Researcher: The target is a two-component response regulator from Fulvivirga, possibly just one domain of it, and the binder is a nanobody.

Target sequence: MLVDDNEIDIFINQKILEFNRFAKKLLTFNSGRTALDYLGSSALEDLPEVIFLDLNMPVIDGFRFLYEFSKFPEKIKKKSSIVILTSSDNLRDKEKVKVNVDVIQFLSKPLNDQKVDKIRMMLQKV

Starting nanobody: QWQLVESGGGLVQAGGSLRLSCTASGFTLSNRNTAWYRQTAGNEREWVAFIEPDGDTWYAKSVKGRFTISRDNAKNTVYLQMNSLKPEDTAVYYCATGDVSIPYEERKTYWGQGTPVTVSS

In silico complex, binder last:
Amino acid sequence: MLVDDNEIDIFINQKILEFNRFAKKLLTFNSGRTALDYLGSSALEDLPEVIFLDLNMPVIDGFRFLYEFSKFPEKIKKKSSIVILTSSDNLRDKEKVKVNVDVIQFLSKPLNDQKVDKIRMMLQKV
Amino acid sequence: QWQLVESGGGLVQAGGSLRLSCTASGFTLSNRNTAWYRQTAGNEREWVAFIEPDGDTWYAKSVKGRFTISRDNAKNTVYLQMNSLKPEDTAVYYCATGDVSIPYEERKTYWGQGTPVTVSS
């Protein structure tokens, strides 16, 4: 799942993920609200394993998204790992998200082969 | 020859601590992503902790706050400090490193042989 209000960034990162064959199904959302609505209303089998989340979004920013996500039932939160994918290189933002139990990584935009391989290595179950 | 060797596993009571070591020979760990994984019998290996070349660290939800990954570049060794151990932490622990400078299809992940950890209740 990609959650980012910037349609150009969605397109670029979607193409990088598709080229790397990272996922069989890729969901894109241009607002935090619609992404949270999807997560709250979907069957467990339809939930994403990975959420790429931008911090800088209007109305519901990435920190508010993390707060709302933390309120979901544990069985929902167990299905999804959150990767921050943002243009921000702010150390305070990074430290704030690192203490979040649902966040597994902090990456700068755009994705590249090395960043995708890092996430694949982290999520490898073999 | 290139090797990763895990050590430091053993039997410990719940609430106890262990420090695992992963030492590389034939190549350096300082410029590679290095991770710890664990595997219980009949299950897939699961990711536990991750350390980046710049020293940044990341943890699986199940171990965050209890486990600490670190690296000593002079010893070419990555450590996993495991505190407040629980019976569910019982597994064979593996370290792995990958060369992310080459294309994914050609990328080789180096794995150690594993070190068993048993946490008794």

Where do they meet?

Modeller: The site spans helix, loop and strand, mainly from target Lys94 to Phe106 and Asp113 to Gln124, and mixes charged and hydrophobic side chains. All structures and binding effects here are computed predictions rather than measurements. Numbering runs sequentially along each chain, without an antibody scheme.

Researcher: What does Ala96→Arg + Gly98→Arg + Tyr104→Lys do in the binder's CDR3? Ala96 and Gly98 only graze target Met121, while Tyr104 rests against target Asp117 and Arg120.

Modeller: Predicted affinity rises, and this becomes the working design. Both arginines and binder Asn33 meet target Met121. Arg96 hydrogen-bonds to target Gln124, and Arg98 forms a salt bridge with target Asp117. Lys104 hydrogen-bonds to target Asn20 but sits near the positive target Arg120. The added contacts may outweigh that repulsion, though no substitution can be credited separately.

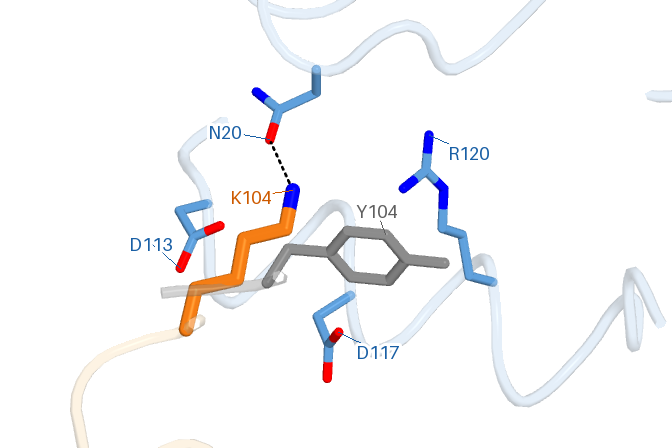
Tyr104→Lys near target Asn20, Asp117 and Arg120, with the old side chain gray, the new one orange and target residues blue. Dashes in these pictures mark polar contacts in a single prediction; some don't hold up in repeat predictions, and the text doesn't count them.

Researcher: And Lys104→Val, replacing that lysine beside target Asn20 and Arg120?

Modeller: It raises predicted affinity and is carried forward. Valine nestles against target Asp113, Gln114 and Asp117. A compact, neutral side chain probably fits this helix while removing the repulsion.

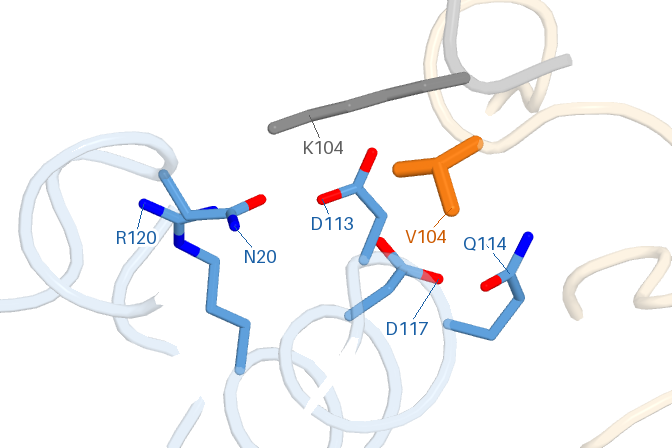
Lys104→Val beside target Asp113, Gln114, Asp117 and Arg120.

Researcher: In CDR2, Trp58 lies against target Lys94, Lys98, Ile104, Gln105, Phe106 and Met122, and hydrogen-bonds to that glutamine. What about Trp58→Ile?

Modeller: Predicted affinity falls sharply, and no reliable binding arrangement emerges. Isoleucine is hydrophobic, but presumably cannot replace the broad indole ring or its hydrogen bond.

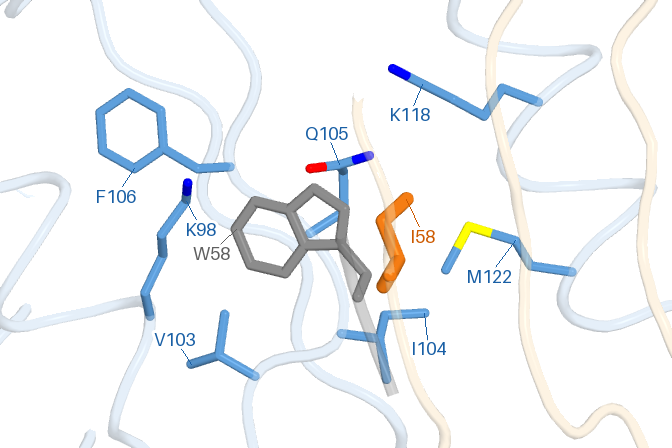
Trp58→Ile among target Ile104, Gln105, Phe106 and Met122.

Researcher: How does Asn33→Tyr + Val104→Tyr fare? Asn33, in CDR1, touches target Met121, and Val104 touches target Asp113, Gln114 and Asp117.

Modeller: There is a large fall in predicted affinity. Tyr33 reaches target Lys118 and Met121, while binder Phe50 loses that methionine. Tyr104 meets target Asp117 and Arg120. Either ring may be too bulky for its place.

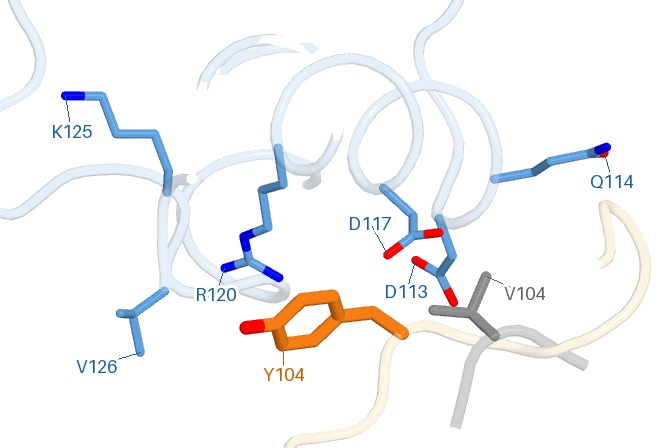
Val104→Tyr with target Asp113, Gln114, Asp117 and Arg120.

Researcher: Consider Asp56→Gly + Trp58→Gln + Val104→Lys. Asp56, in CDR2, makes salt bridges with target Lys94 and Lys98, Trp58 covers the target's strand, and Val104 sits on the helix.

Modeller: Predicted affinity falls steeply, leaving no dependable model of the complex. Removing the acid, losing the ring and restoring the lysine could all contribute.

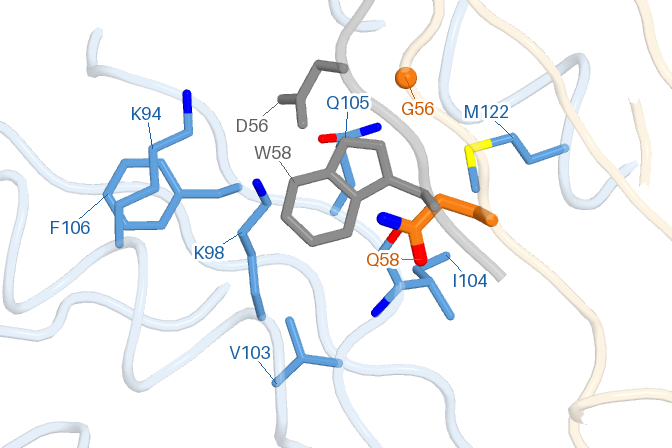
Asp56→Gly + Trp58→Gln near target Lys94, Lys98 and Gln105.

Researcher: What about Glu52→Leu + Trp58→Glu? Glu52, also in CDR2, pairs with target Lys118, and Trp58 contacts the patch around target Phe106.

Modeller: This variant's predicted affinity falls far below the working design's, and its placement is uncertain. Leucine cannot keep the salt bridge, and glutamate probably suits the partly hydrophobic patch poorly.

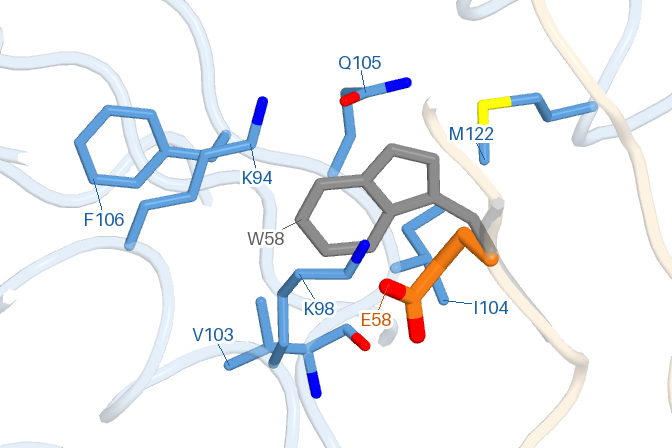
Trp58→Glu, overlaid on the earlier design's pose, with target Ile104, Phe106 and Met122.

Researcher: Binder Phe50 presses against target Lys118, Met121 and Met122, sharing the lysine with Glu52 and the latter methionine with Trp58. What follows from Phe50→Thr + Glu52→Ser + Trp58→His?

Modeller: A steep fall in predicted affinity, with no trustworthy contacts to inspect. These smaller, polar side chains likely strip CDR2 of both hydrophobic coverage and a charge pair.

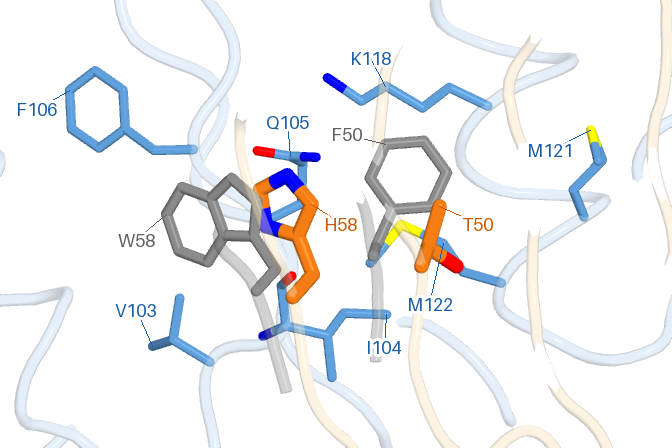
Phe50→Thr + Trp58→His facing target Phe106, Lys118, Met121 and Met122.

Researcher: And Thr57→Tyr + Trp58→Asp + Arg96→Met? Thr57's backbone hydrogen-bonds to target Lys98, which Trp58 also touches, and Arg96 leans on target Met121.

Modeller: Predicted affinity falls heavily, and the nanobody cannot be placed with confidence. Losing tryptophan is a plausible cause, given Trp58→Ile, but the other substitutions may contribute.

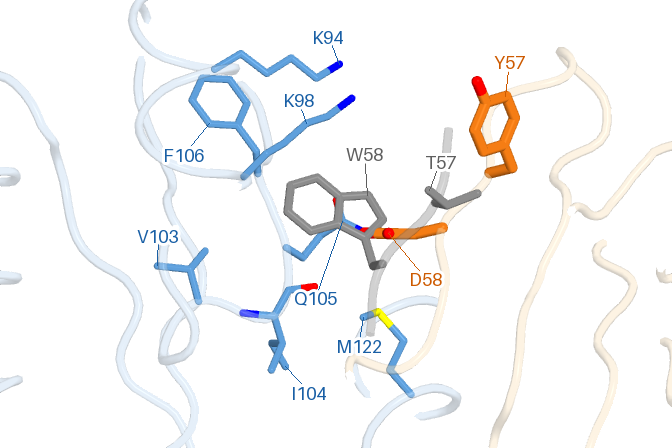
Thr57→Tyr + Trp58→Asp beside target Lys98, Ile104 and Gln105.

Researcher: Take Asp56→Ile + Thr97→Ile + Arg107→Gly. Asp56 pairs with target Lys94 and Lys98; in CDR3, Thr97 brushes target Met121 and Arg107 pairs with target Asp117.

Modeller: The fall in predicted affinity is large, and the binding geometry is unresolved. Neither isoleucine nor glycine can form salt bridges, so lost charge pairing in both loops is a reasonable inference.

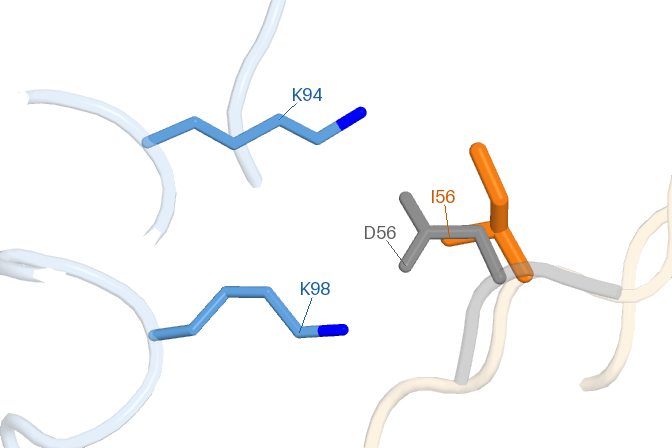
Asp56→Ile with target Lys94 and Lys98.

Researcher: What does Trp58→Val do alone, where the ring spans target Ile104, Gln105, Phe106 and their neighbours?

Modeller: Predicted affinity falls sharply, without a credible docked structure. As with isoleucine, a small branched side chain seems unable to cover this surface.

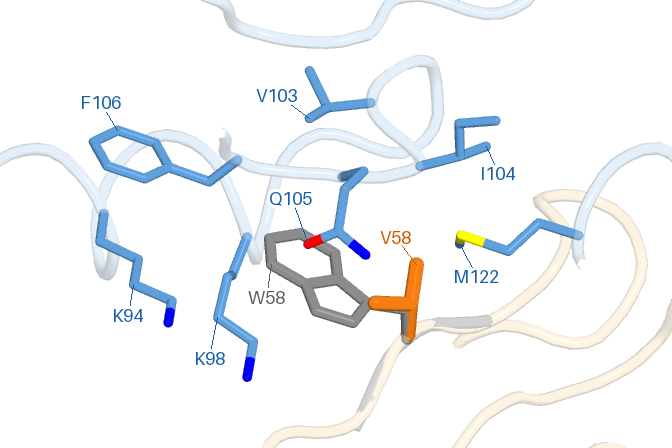
Trp58→Val, overlaid on the earlier design's pose, with target Ile104, Gln105 and Phe106.

Researcher: How about Arg96→Ala + Ile102→Thr in CDR3? Arg96 contacts target Met121, while Ile102 has no consistent partner.

Modeller: Predicted affinity rises, and both substitutions enter the working design. Ala96 only skims target Met121, and Thr102 scarcely reaches target Gln114. These contacts do not explain the gain.

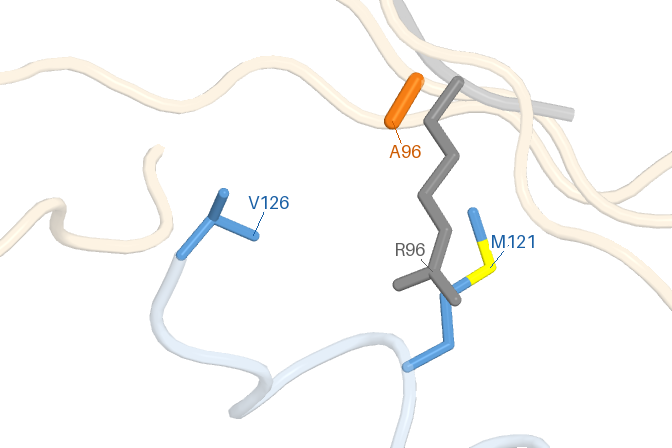
Arg96→Ala near target Met121 and Val126.

Researcher: And Val100→Ile, at a CDR3 position that just brushes target Gln114?

Modeller: Predicted affinity is essentially unchanged, so Val100 stays. Isoleucine makes the same marginal contact, which may be why its extra carbon matters little. Binder Arg45 gains a backbone hydrogen bond with target Gln124, without evident benefit.

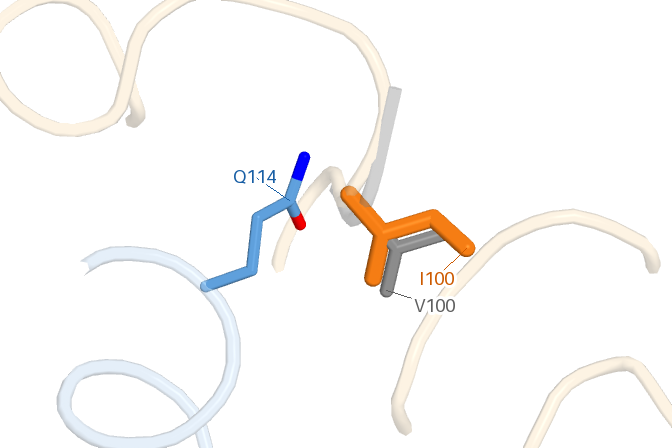
Val100→Ile beside target Gln114.

Researcher: What happens with Phe50→Asp, replacing the ring against target Lys118, Met121 and Met122?

Modeller: Predicted affinity falls a long way. Aspartate keeps only a faint touch on target Met122. Binder Asn33 and Glu52 also lose their packing against target Met121 and Lys118, respectively. A short acid is probably a poor partner for the methionines, even with a lysine nearby.

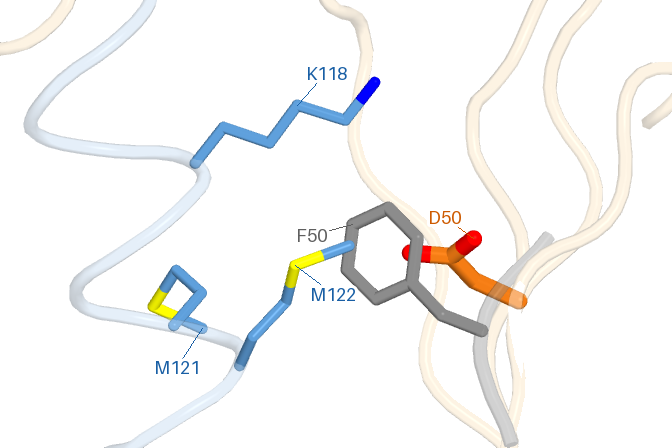
Phe50→Asp facing target Lys118, Met121 and Met122.

Researcher: How does Asn33→Tyr + Val104→Tyr behave in the current working design? Asn33 still touches target Met121, and Val104 target Asp113, Gln114 and Asp117.

Modeller: Again predicted affinity falls steeply. Tyr33 contacts target Lys118 and Met121, apparently displacing binder Phe50 from the methionine. Tyr104 hydrogen-bonds to target Arg120, and binder Arg107 loses its hydrogen bond to target Gln114. The new contacts seem not to repay those disrupted.

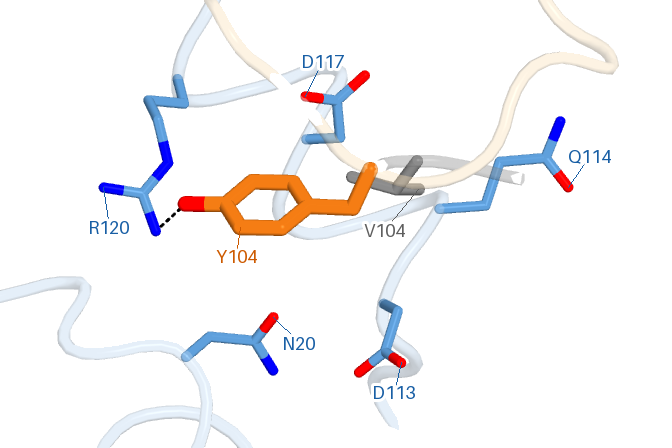
Val104→Tyr among target Asn20, Gln114, Asp117 and Arg120.

Researcher: What about Tyr59→Ile + Arg107→Trp? Tyr59, in CDR2, grazes target Val103, while Arg107 hydrogen-bonds to target Gln114 and pairs with target Asp117.

Modeller: Together they bring a large fall in predicted affinity. Ile59 has no lasting contact. Trp107 lies across target Asp113, Gln114 and Asp117, the last of which binder Val104 no longer touches. Packing may be a poor exchange for arginine's polar bonds, though Ile59 could also matter.

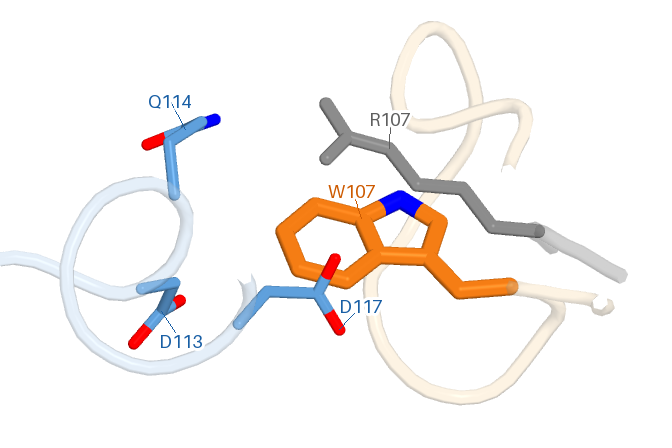
Arg107→Trp with target Asp113, Gln114 and Asp117.

Researcher: And Asp56→Glu + Val100→His? Asp56 bridges target Lys94 and Lys98, and Val100 lightly touches target Gln114.

Modeller: Predicted affinity falls. Glutamate keeps both salt bridges, and histidine finds no steady partner, so the contacts offer no clear explanation.

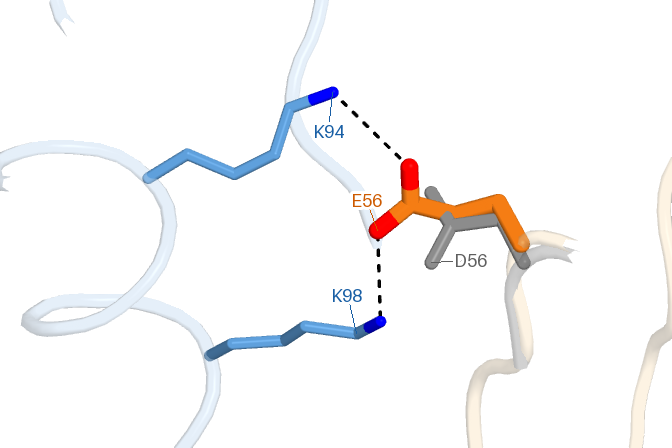
Asp56→Glu near target Lys94 and Lys98.

Researcher: What does Arg107→Leu do, given the arginine's bonds to target Gln114 and Asp117?

Modeller: It lowers predicted affinity. Leucine still touches target Asp117 but makes neither polar bond, and binder Asn33 loses target Met121. That suggests arginine's charged tip matters here.

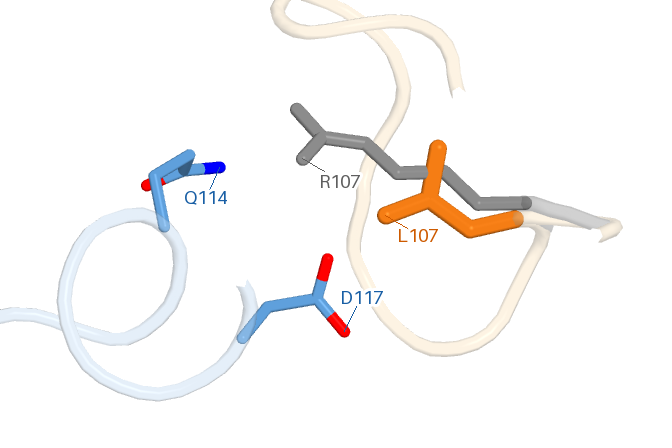
Arg107→Leu beside target Gln114 and Asp117.

Researcher: And Asn33→Tyr + Val104→Pro, from asparagine on target Met121 and valine on target Asp113, Gln114 and Asp117?

Modeller: Predicted affinity falls, though less than with the double tyrosine variant. Proline keeps valine's partners, and Tyr33 again meets target Lys118 and Met121. Alongside Tyr33, then, compact proline appears to fit better than tyrosine. The remaining loss could come from either substitution.

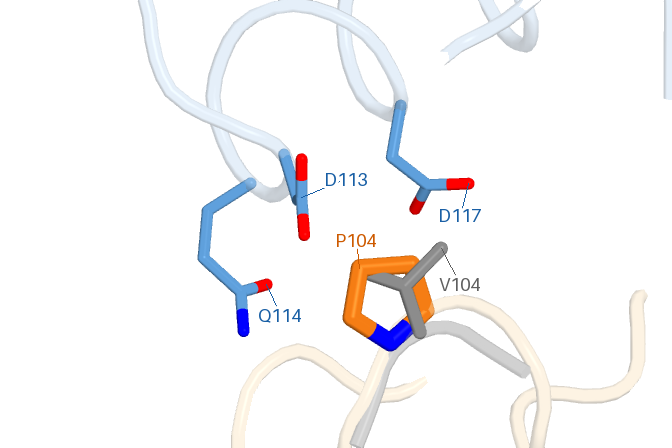
Val104→Pro with target Asp113, Gln114 and Asp117.

Researcher: Which design ranks highest overall?

Modeller: The working design carrying Gly98→Arg + Ile102→Thr + Tyr104→Val relative to the start. Its predicted affinity is far above the starting nanobody's.

Final sequence: QWQLVESGGGLVQAGGSLRLSCTASGFTLSNRNTAWYRQTAGNEREWVAFIEPDGDTWYAKSVKGRFTISRDNAKNTVYLQMNSLKPEDTAVYYCATRDVSTPVEERKTYWGQGTPVTVSS

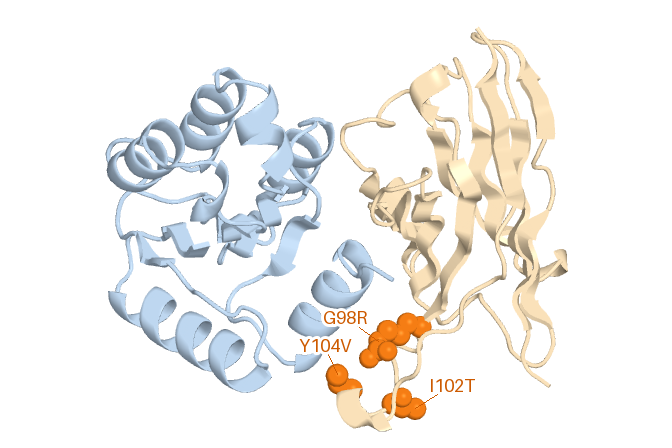
The final complex, with the target pale blue, the binder pale orange and side chains that differ from the start as orange spheres.

Researcher: What does this target want from a binder?

Modeller: The predictions favor aromatic coverage from CDR2: Trp58 over target Ile104, Gln105 and Phe106, and Phe50 against target Met121 and Met122. Complementary charges surround them, with binder Glu52 and Asp56 facing target lysines, and binder Arg98 and Arg107 facing target Asp117. Of those charged residues, only Arg107 is supported by a single substitution. Binder position 104 does best with compact, neutral valine.

They disfavor shrinking either aromatic residue or making it acidic, replacing binder Arg107 with a hydrophobic side chain, and putting lysine or tyrosine at binder position 104. Tyrosine at binder position 33 also deserves caution, although it never appears as a lone substitution.